# A nanobody against a Kocuria HTH HARE-type domain

The starting design is a nanobody that rests its CDR3 loop and one framework face against an HTH HARE-type domain-containing protein from Kocuria. Every structure and binding outcome here comes from computation, not experiment.

Target sequence: MTSAQDIADWMIDRIRTEGRLSQDQAVQDIPETFGPEWVRTLENGHTGISKEVLAAFRKTHGGTVQWDRDRRFWSVRG

Starting binder sequence: QVQLVESGGGLVQPGGSLRLSCAASGFTFSDSVMTWVRQAPGKGPEWIADIDVDGVTHRDDSTKGRFTISRDNAKNTLYLQMTSLKPEDTALYYCTAMVQLSGSGSPYKPYRGPGTQVTVSS

Structure prediction before any mutation:
């Protein structure tokens, strides 16, 4: 059974290997990899990653990953 | 076994050009999104460009169009054409593949090669 932690680990592995993960890549690939229940439709009609996954993700990377607000991707800090 | 092997790096003068290759085996190359990444000493990995299964490419604006990613599915090979090289481009360059192992239903996972060194210096 897939957990939010499994998805967080997958996200971090991808960021550390490929150098970045965009919001668009994540919302496209997470439902195909782990199932559609891990993304949600936001109030503005866009697709977002579930709150449980984002919480696990933030805790797991511990600040070693940064978000680019303008280009909407995560990358390795520093 | 997934294997990615980069080649084509070396020492080149500023303004020069190089073509990097990434030979792939152990997975269905044509089904994988492929990526070039570089890493300079003391820095984290820096995404350069990717190319999807349909040949659509995306690239980082920081290289200002000096780098072009391409693939040859018949040869299981990924390429990076680099032009107008600058000392700032000095780094280890490696390719990555998103691979689904052990049949359908398994998660795609990223794999990388050992890289090829590019050194741009006078």
């Amino acid at each position: 059974m897939t957990s939010a932690q499994d998805i967080a680990d997958w996200m971090i592995d991808r960021i550390r290997t490929e150098g970045r993960l965009s919001q668009d890549q994540a919302v496209q690939d997470i439902p195909e990899t782990f199932g559609p229940e891990w993304v949600r439709t936001l109030e503005n009609g866009h697709t977002g990653i579930s709150k449980e996954v984002l919480a696990a993700f933030r805790k797991t990377h511990g600040g070693t990953v940064q978000w680019d607000r303008d280009r909407r991707f995560w990358s390795v800090r520093g | 076994q997934v294997q990615l092997v980069e080649s084509g790096g070396g020492l080149v003068q500023p303004g020069g050009s190089l073509r990097l290759s990434c030979a792939a085996s152990g997975f269905t190359f044509s089904d994988s999104v492929m990526t070039w990444v570089r890493q300079a000493p003391g820095k984290g990995p820096e995404w350069i460009a990717d190319i999807d299964v349909d040949g659509v490419t995306h690239r980082d604006d920081s290289t200002k169009g000096r780098f072009t990613i391409s693939r040859d599915n018949a040869k299981n090979t990924l390429y990076l054409q680099m032009t107008s090289l600058k000392p700032e481009d000095t780094a280890l360059y490696y390719c990555t593949a998103m691979v689904q192992l052990s049949g359908s239903g398994s998660p795609y996972k990223p794999y990388r090669g050992p890289g090829t060194q590019v050194t741009v210096s006078s």

Numbering is sequential along each chain, not by an antibody scheme. The binder's CDR3 residues T96, M98 and P110 cover the target helix bearing D13, R14, T17 and E18, and the backbone of Y108 hydrogen-bonds to target W10. In the framework, V37, P45, W47, Y94 and R112 surround target T17 through R20, while D60 forms salt bridges with target R20 and R71.

Each variant carries swaps in the binder and is compared with the parent sequence, the best design so far.

## CDR3 and its neighbours

Problem: In CDR1, T35 grazes target E18, while M98 lies against target R14 and E18. What does T35Y+M98H do?

Solution: Predicted binding is far weaker, and no reliable pose emerges. Tyrosine may crowd E18, or histidine may fit worse than flexible methionine; the effects cannot be separated.

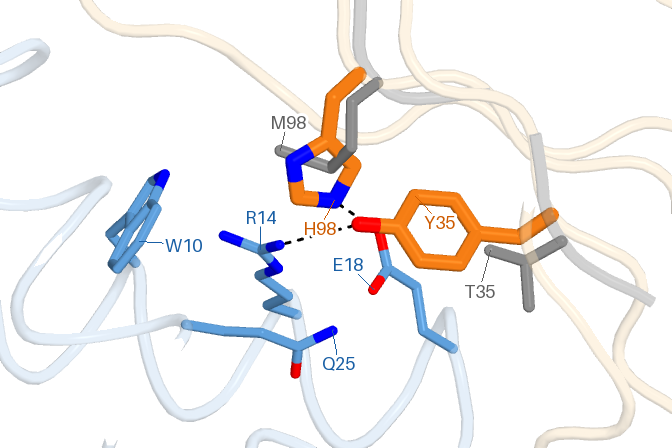
T35Y+M98H near target W10, R14, E18 and Q25, with old side chains gray, new ones orange and target residues blue. Each close-up shows one of several predicted models, with close polar atoms joined by dashes; the text follows the consensus of the predictions, so the two can differ.

Problem: T96 touches target T17 and hydrogen-bonds to E18, whereas Y111 has no steady partner. How does T96R+Y111N fare?

Solution: The pair is computed to be strongly unfavorable, leaving the binder's placement uncertain. Arginine could complement E18 in charge but may be too long for threonine's space.

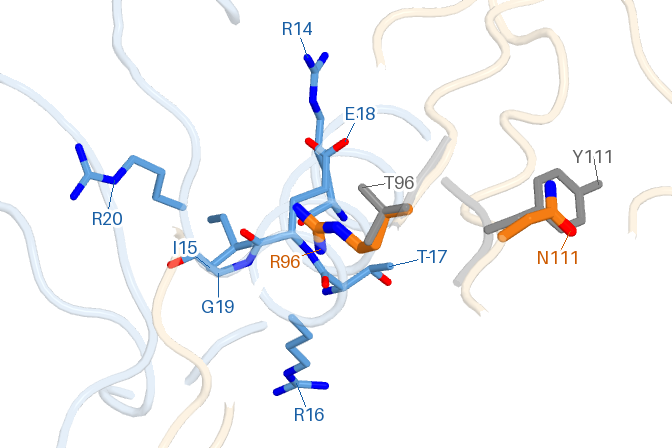
T96R+Y111N laid onto the parent's pose, beside target R14 through R20.

Problem: P110 rests on target D13 and T17, next to the uninvolved Y111. What follows from P110L+Y111S?

Solution: Predicted affinity is lower, with no dependable pose. Proline's rigid ring may shape CDR3, though losing the neighbouring tyrosine could also matter.

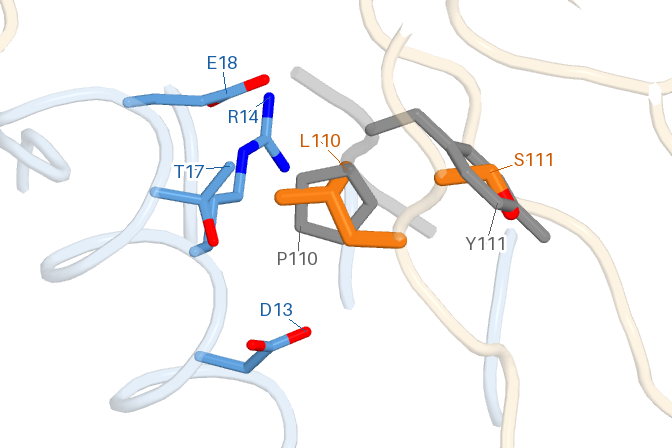
P110L+Y111S with target D13, R14, T17 and E18.

Problem: P107 in CDR3 only brushes target T33. Does P107N matter?

Solution: It is predicted to weaken binding greatly, and the pose becomes uncertain. So faint a contact hardly explains this; a change in loop shape might.

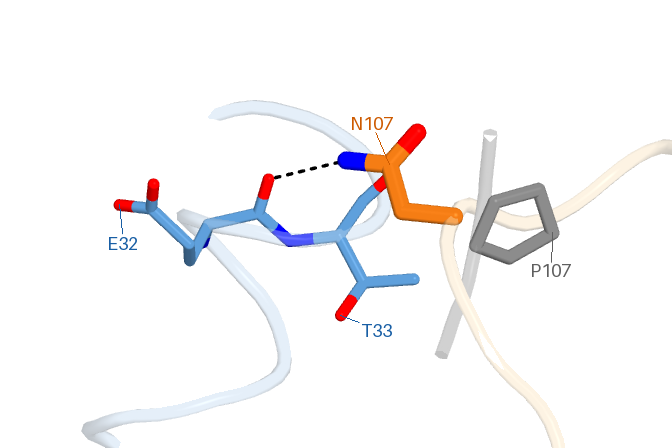
P107N near target E32 and T33.

Problem: D50 in CDR2 just reaches target Q25, as P107 does T33. What about D50S+P107N?

Solution: Predicted binding is again far weaker, without a reliable pose. P107N does similar harm alone, so D50S offers no evident rescue.

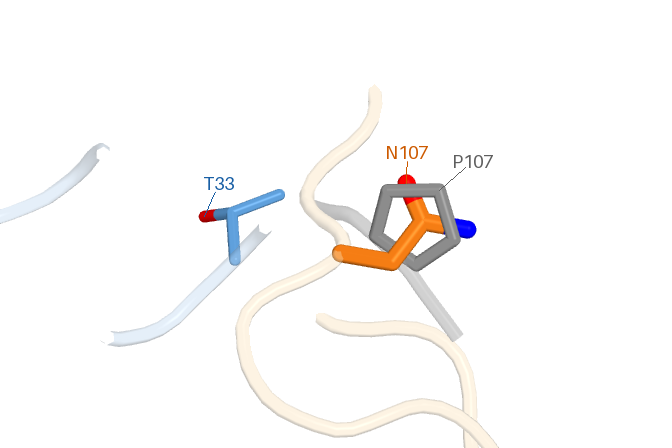
P107N in the variant laid onto the parent's pose, near target T33.

## CDR1 and the far end of CDR3

Problem: V33 in CDR1 makes no lasting target contact. What does V33R change?

Solution: Predicted binding is stronger, and V33R joins the parent sequence. The arginine sits near the like-charged target R14, so its contacts do not explain the gain.

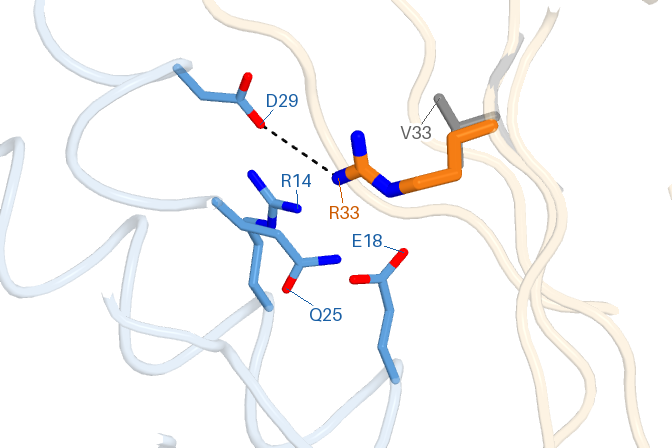
V33R with target R14, E18, Q25 and D29.

Problem: In this parent sequence, P107 leans on target F34. How does P107N fare here?

Solution: The swap is computed to be unfavorable. Asparagine holds no steady contact, suggesting that a polar amide poorly replaces proline beside the aromatic ring.

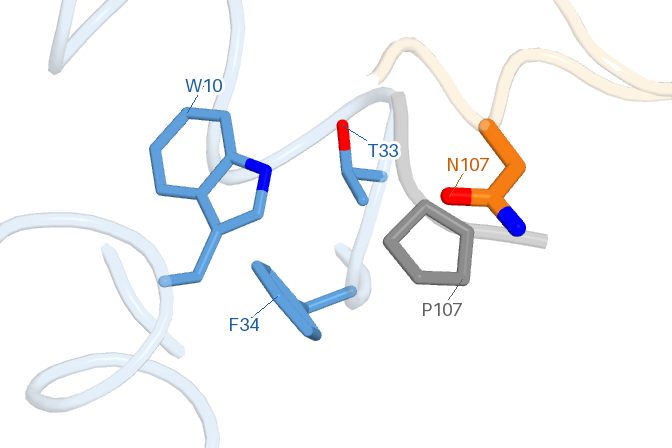
P107N with target W10, T33 and F34.

Problem: P110 now lies across target D13, R14 and T17. What happens with P110D?

Solution: Predicted affinity is much lower, and no trustworthy pose remains. Aspartate plausibly loosens the loop and brings negative charge too near D13.

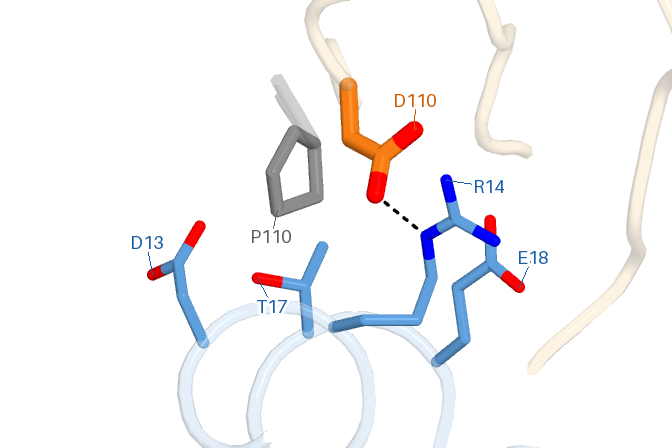
P110D beside target D13, R14, T17 and E18.

Problem: R33 sits near target R14, and Y108 bonds through its backbone to target W10. What does R33Y+Y108F do?

Solution: Predicted binding is essentially unchanged, so the parent sequence stays. Y33 meets target Q25, F108 keeps the backbone bond, and T35 and M98 gain packing against target E18 and W10, respectively. Neither the arginine's charge nor the Y108 hydroxyl seems essential here.

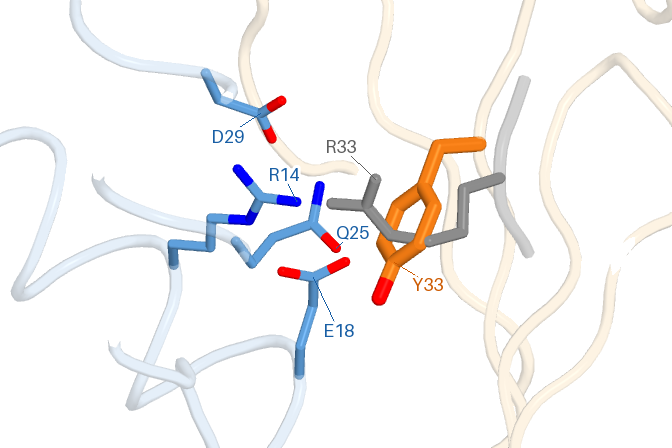
R33Y with target R14, E18, Q25 and D29.

Problem: With Y108 bonded to target W10 and P110 covering target D13, R14 and T17, how does Y108Q+P110H compare?

Solution: It is predicted to weaken binding. Q108 only skims target W10, E32 and T33. H110 touches T17 and hydrogen-bonds to E18, and T35 gains packing, but T96 loses T17 and M98 loses E18. The new bond apparently cannot repay the disturbed fit.

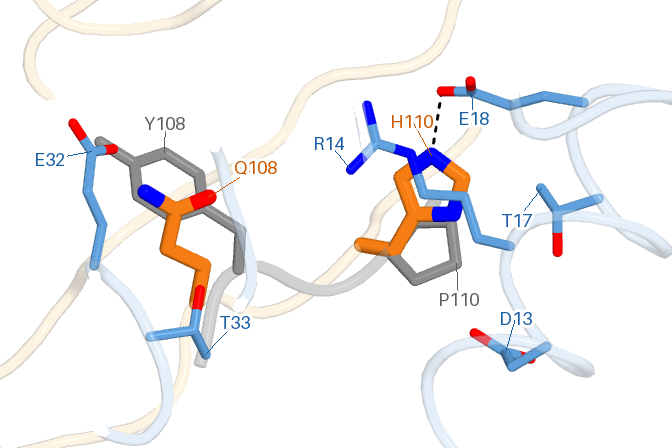
Y108Q+P110H with target D13, R14, T17, E18, E32 and T33.

## The loop periphery and the R14–E18 patch

Problem: Neither V53 in CDR2 nor Q100 in CDR3 steadily touches the target. What comes of V53K+Q100Y?

Solution: Predicted affinity is much higher, and both swaps enter the parent sequence. Neither new residue makes steady contact, but R33 now touches and hydrogen-bonds to target Q25, and Y108 settles against target D29. The benefit may be indirect and cannot be assigned to either swap alone.

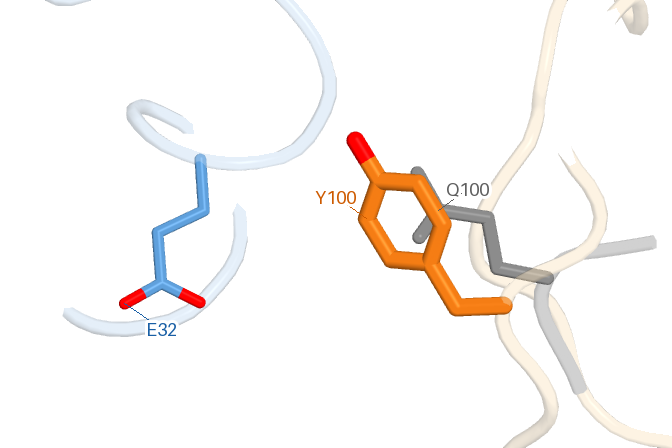
Q100Y near target E32.

Problem: M98 spans target R14 and E18. What is the effect of M98D?

Solution: Predicted binding is far weaker. D98 forms a salt bridge with R14 but approaches the negative target residues E18 and D29. The binder also loses its hydrogen bonds from R33 to Q25 and T35 to E18, and Y108 leaves D29. Repulsion probably outweighs the salt bridge.

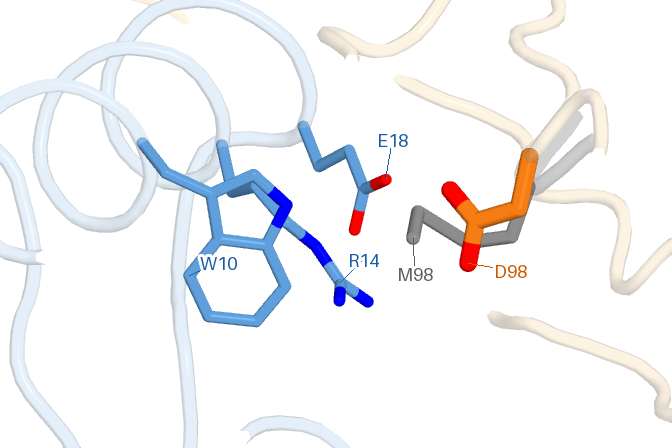
M98D with target W10, R14 and E18.

Problem: S106 in CDR3 has no steady partner, while Y108 lies on target D29 and T33 and bonds to W10. How does S106V+Y108H fare?

Solution: The pair is computed to be unfavorable. V106 finds no partner. H108 keeps the backbone bond and adds a hydrogen bond to T33 but misses D29, and R33 loses its bond to target Q25. The smaller ring may cover this helix less well.

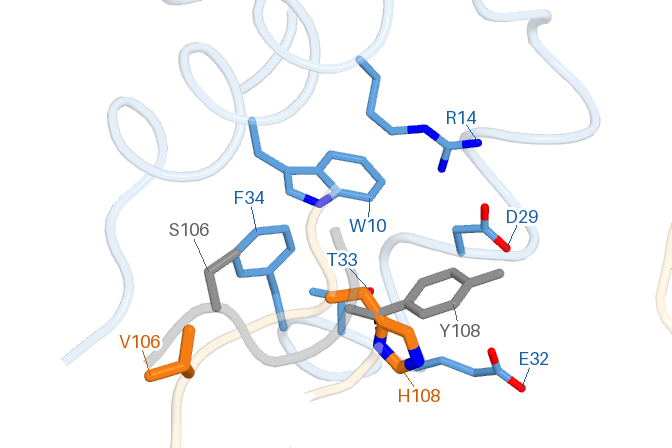
S106V+Y108H with target W10, R14, D29, E32, T33 and F34.

Problem: M98E puts glutamate, close to methionine in length, against target R14 and E18. What results?

Solution: Predicted affinity is far lower. E98 touches E18 and pairs with R14, yet its charge lies near E18 and D29, and R33 and T35 lose their hydrogen bonds. Since both acids fare alike, charge is a likelier cause than length.

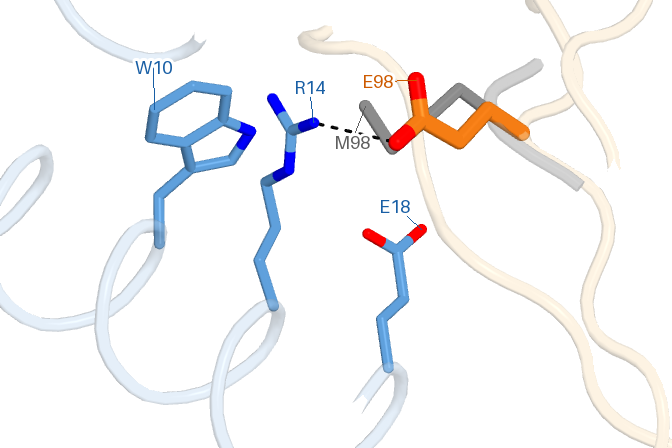
M98E with target W10, R14 and E18.

## Along the target's helices

Problem: P110 still covers target D13, R14 and T17. What does P110D do with K53 and Y100 present?

Solution: Again it is predicted to weaken binding greatly, with no credible pose. Every variant replacing this proline loses ground, suggesting that its shape matters.

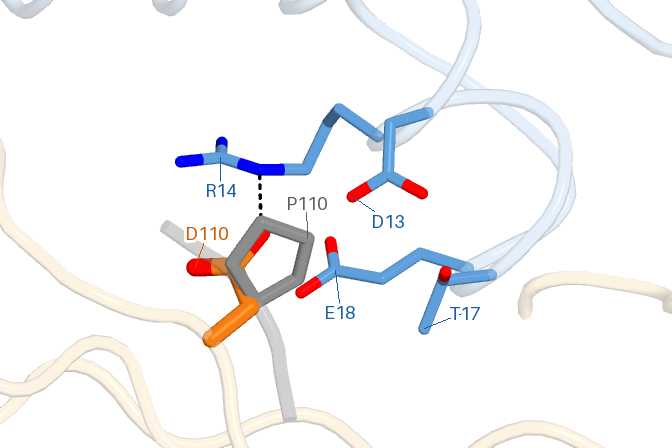
P110D near target D13, R14, T17 and E18.

Problem: R33 hydrogen-bonds to target Q25 near R14, and P107 grazes target T33. How does R33N+P107S compare?

Solution: Predicted binding stays about level, and the parent sequence is kept. Neither new residue holds a steady contact. The Q25 bond thus seems dispensable, perhaps because repulsion from R14 goes with it, and position 107 does not strictly require proline.

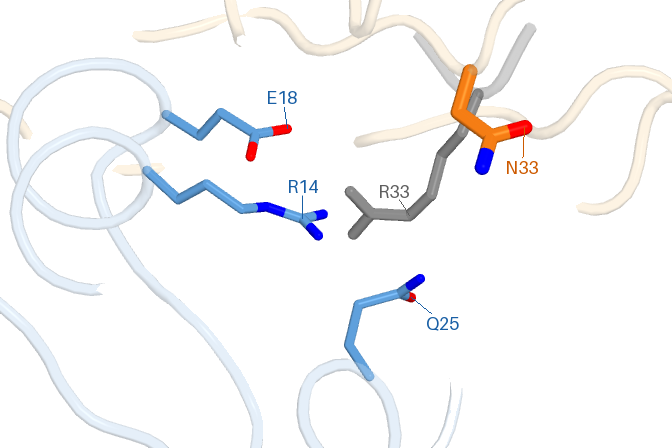
R33N with target R14, E18 and Q25.

Problem: Y108 rests on target D29 and T33, its backbone bonded to W10. What does Y108Q do alone?

Solution: Predicted binding is weaker. The backbone bond survives and P107 gains target F34, but the ring's packing disappears, as does R33's bond to target Q25. A broad aromatic side chain likely contributes beyond the backbone bond.

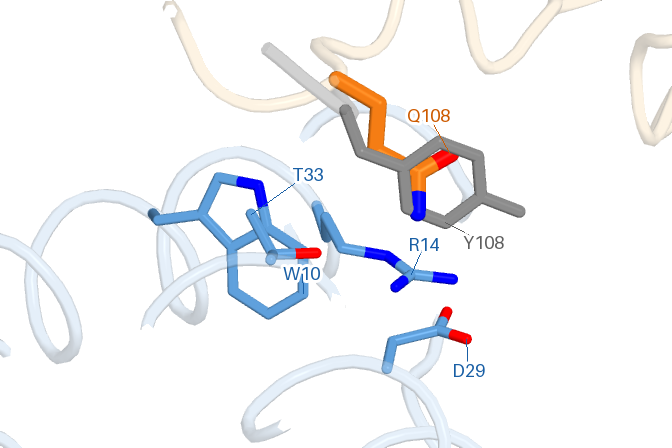
Y108Q with target W10, R14, D29 and T33.

## The whole interface

The best design is V33R+V53K+Q100Y, with a confidently modelled interface and far stronger predicted binding than the start.

Final sequence: QVQLVESGGGLVQPGGSLRLSCAASGFTFSDSRMTWVRQAPGKGPEWIADIDKDGVTHRDDSTKGRFTISRDNAKNTLYLQMTSLKPEDTALYYCTAMVYLSGSGSPYKPYRGPGTQVTVSS

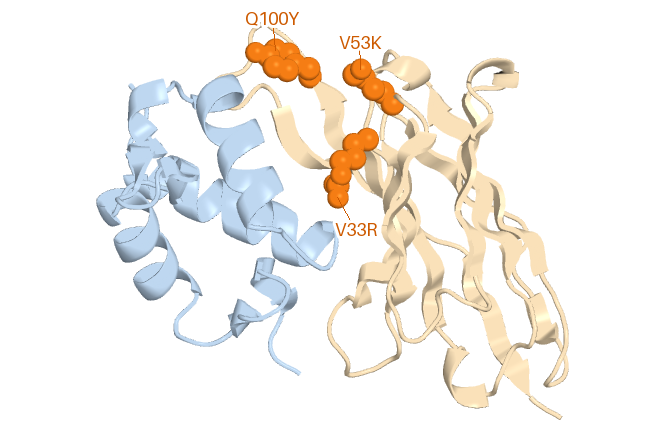
The final complex, target pale blue and binder pale orange, with side chains that differ from the start as orange spheres.

The predictions favor a close fit over target D13 through E18: small threonine at binder positions 35 and 96, uncharged methionine at 98 and proline at 110, although the threonines are tested only in pairs. Position 108 suits a large aromatic ring by target D29 and T33. The framework contacts, never varied, include V37, P45 and W47 around target E18 through R20, Y94 and R112 at T17, and salt bridges from D60 and D61 to target R20 and R71.

At the binder's periphery, the predictions favor K53 with Y100, and arginine over valine at 33, where tyrosine and asparagine are tolerated in paired swaps. They disfavor acids at 98 or 110, asparagine at 107, glutamine at 108 and, less certainly, histidine at 108 or bulky side chains at 35 and 96.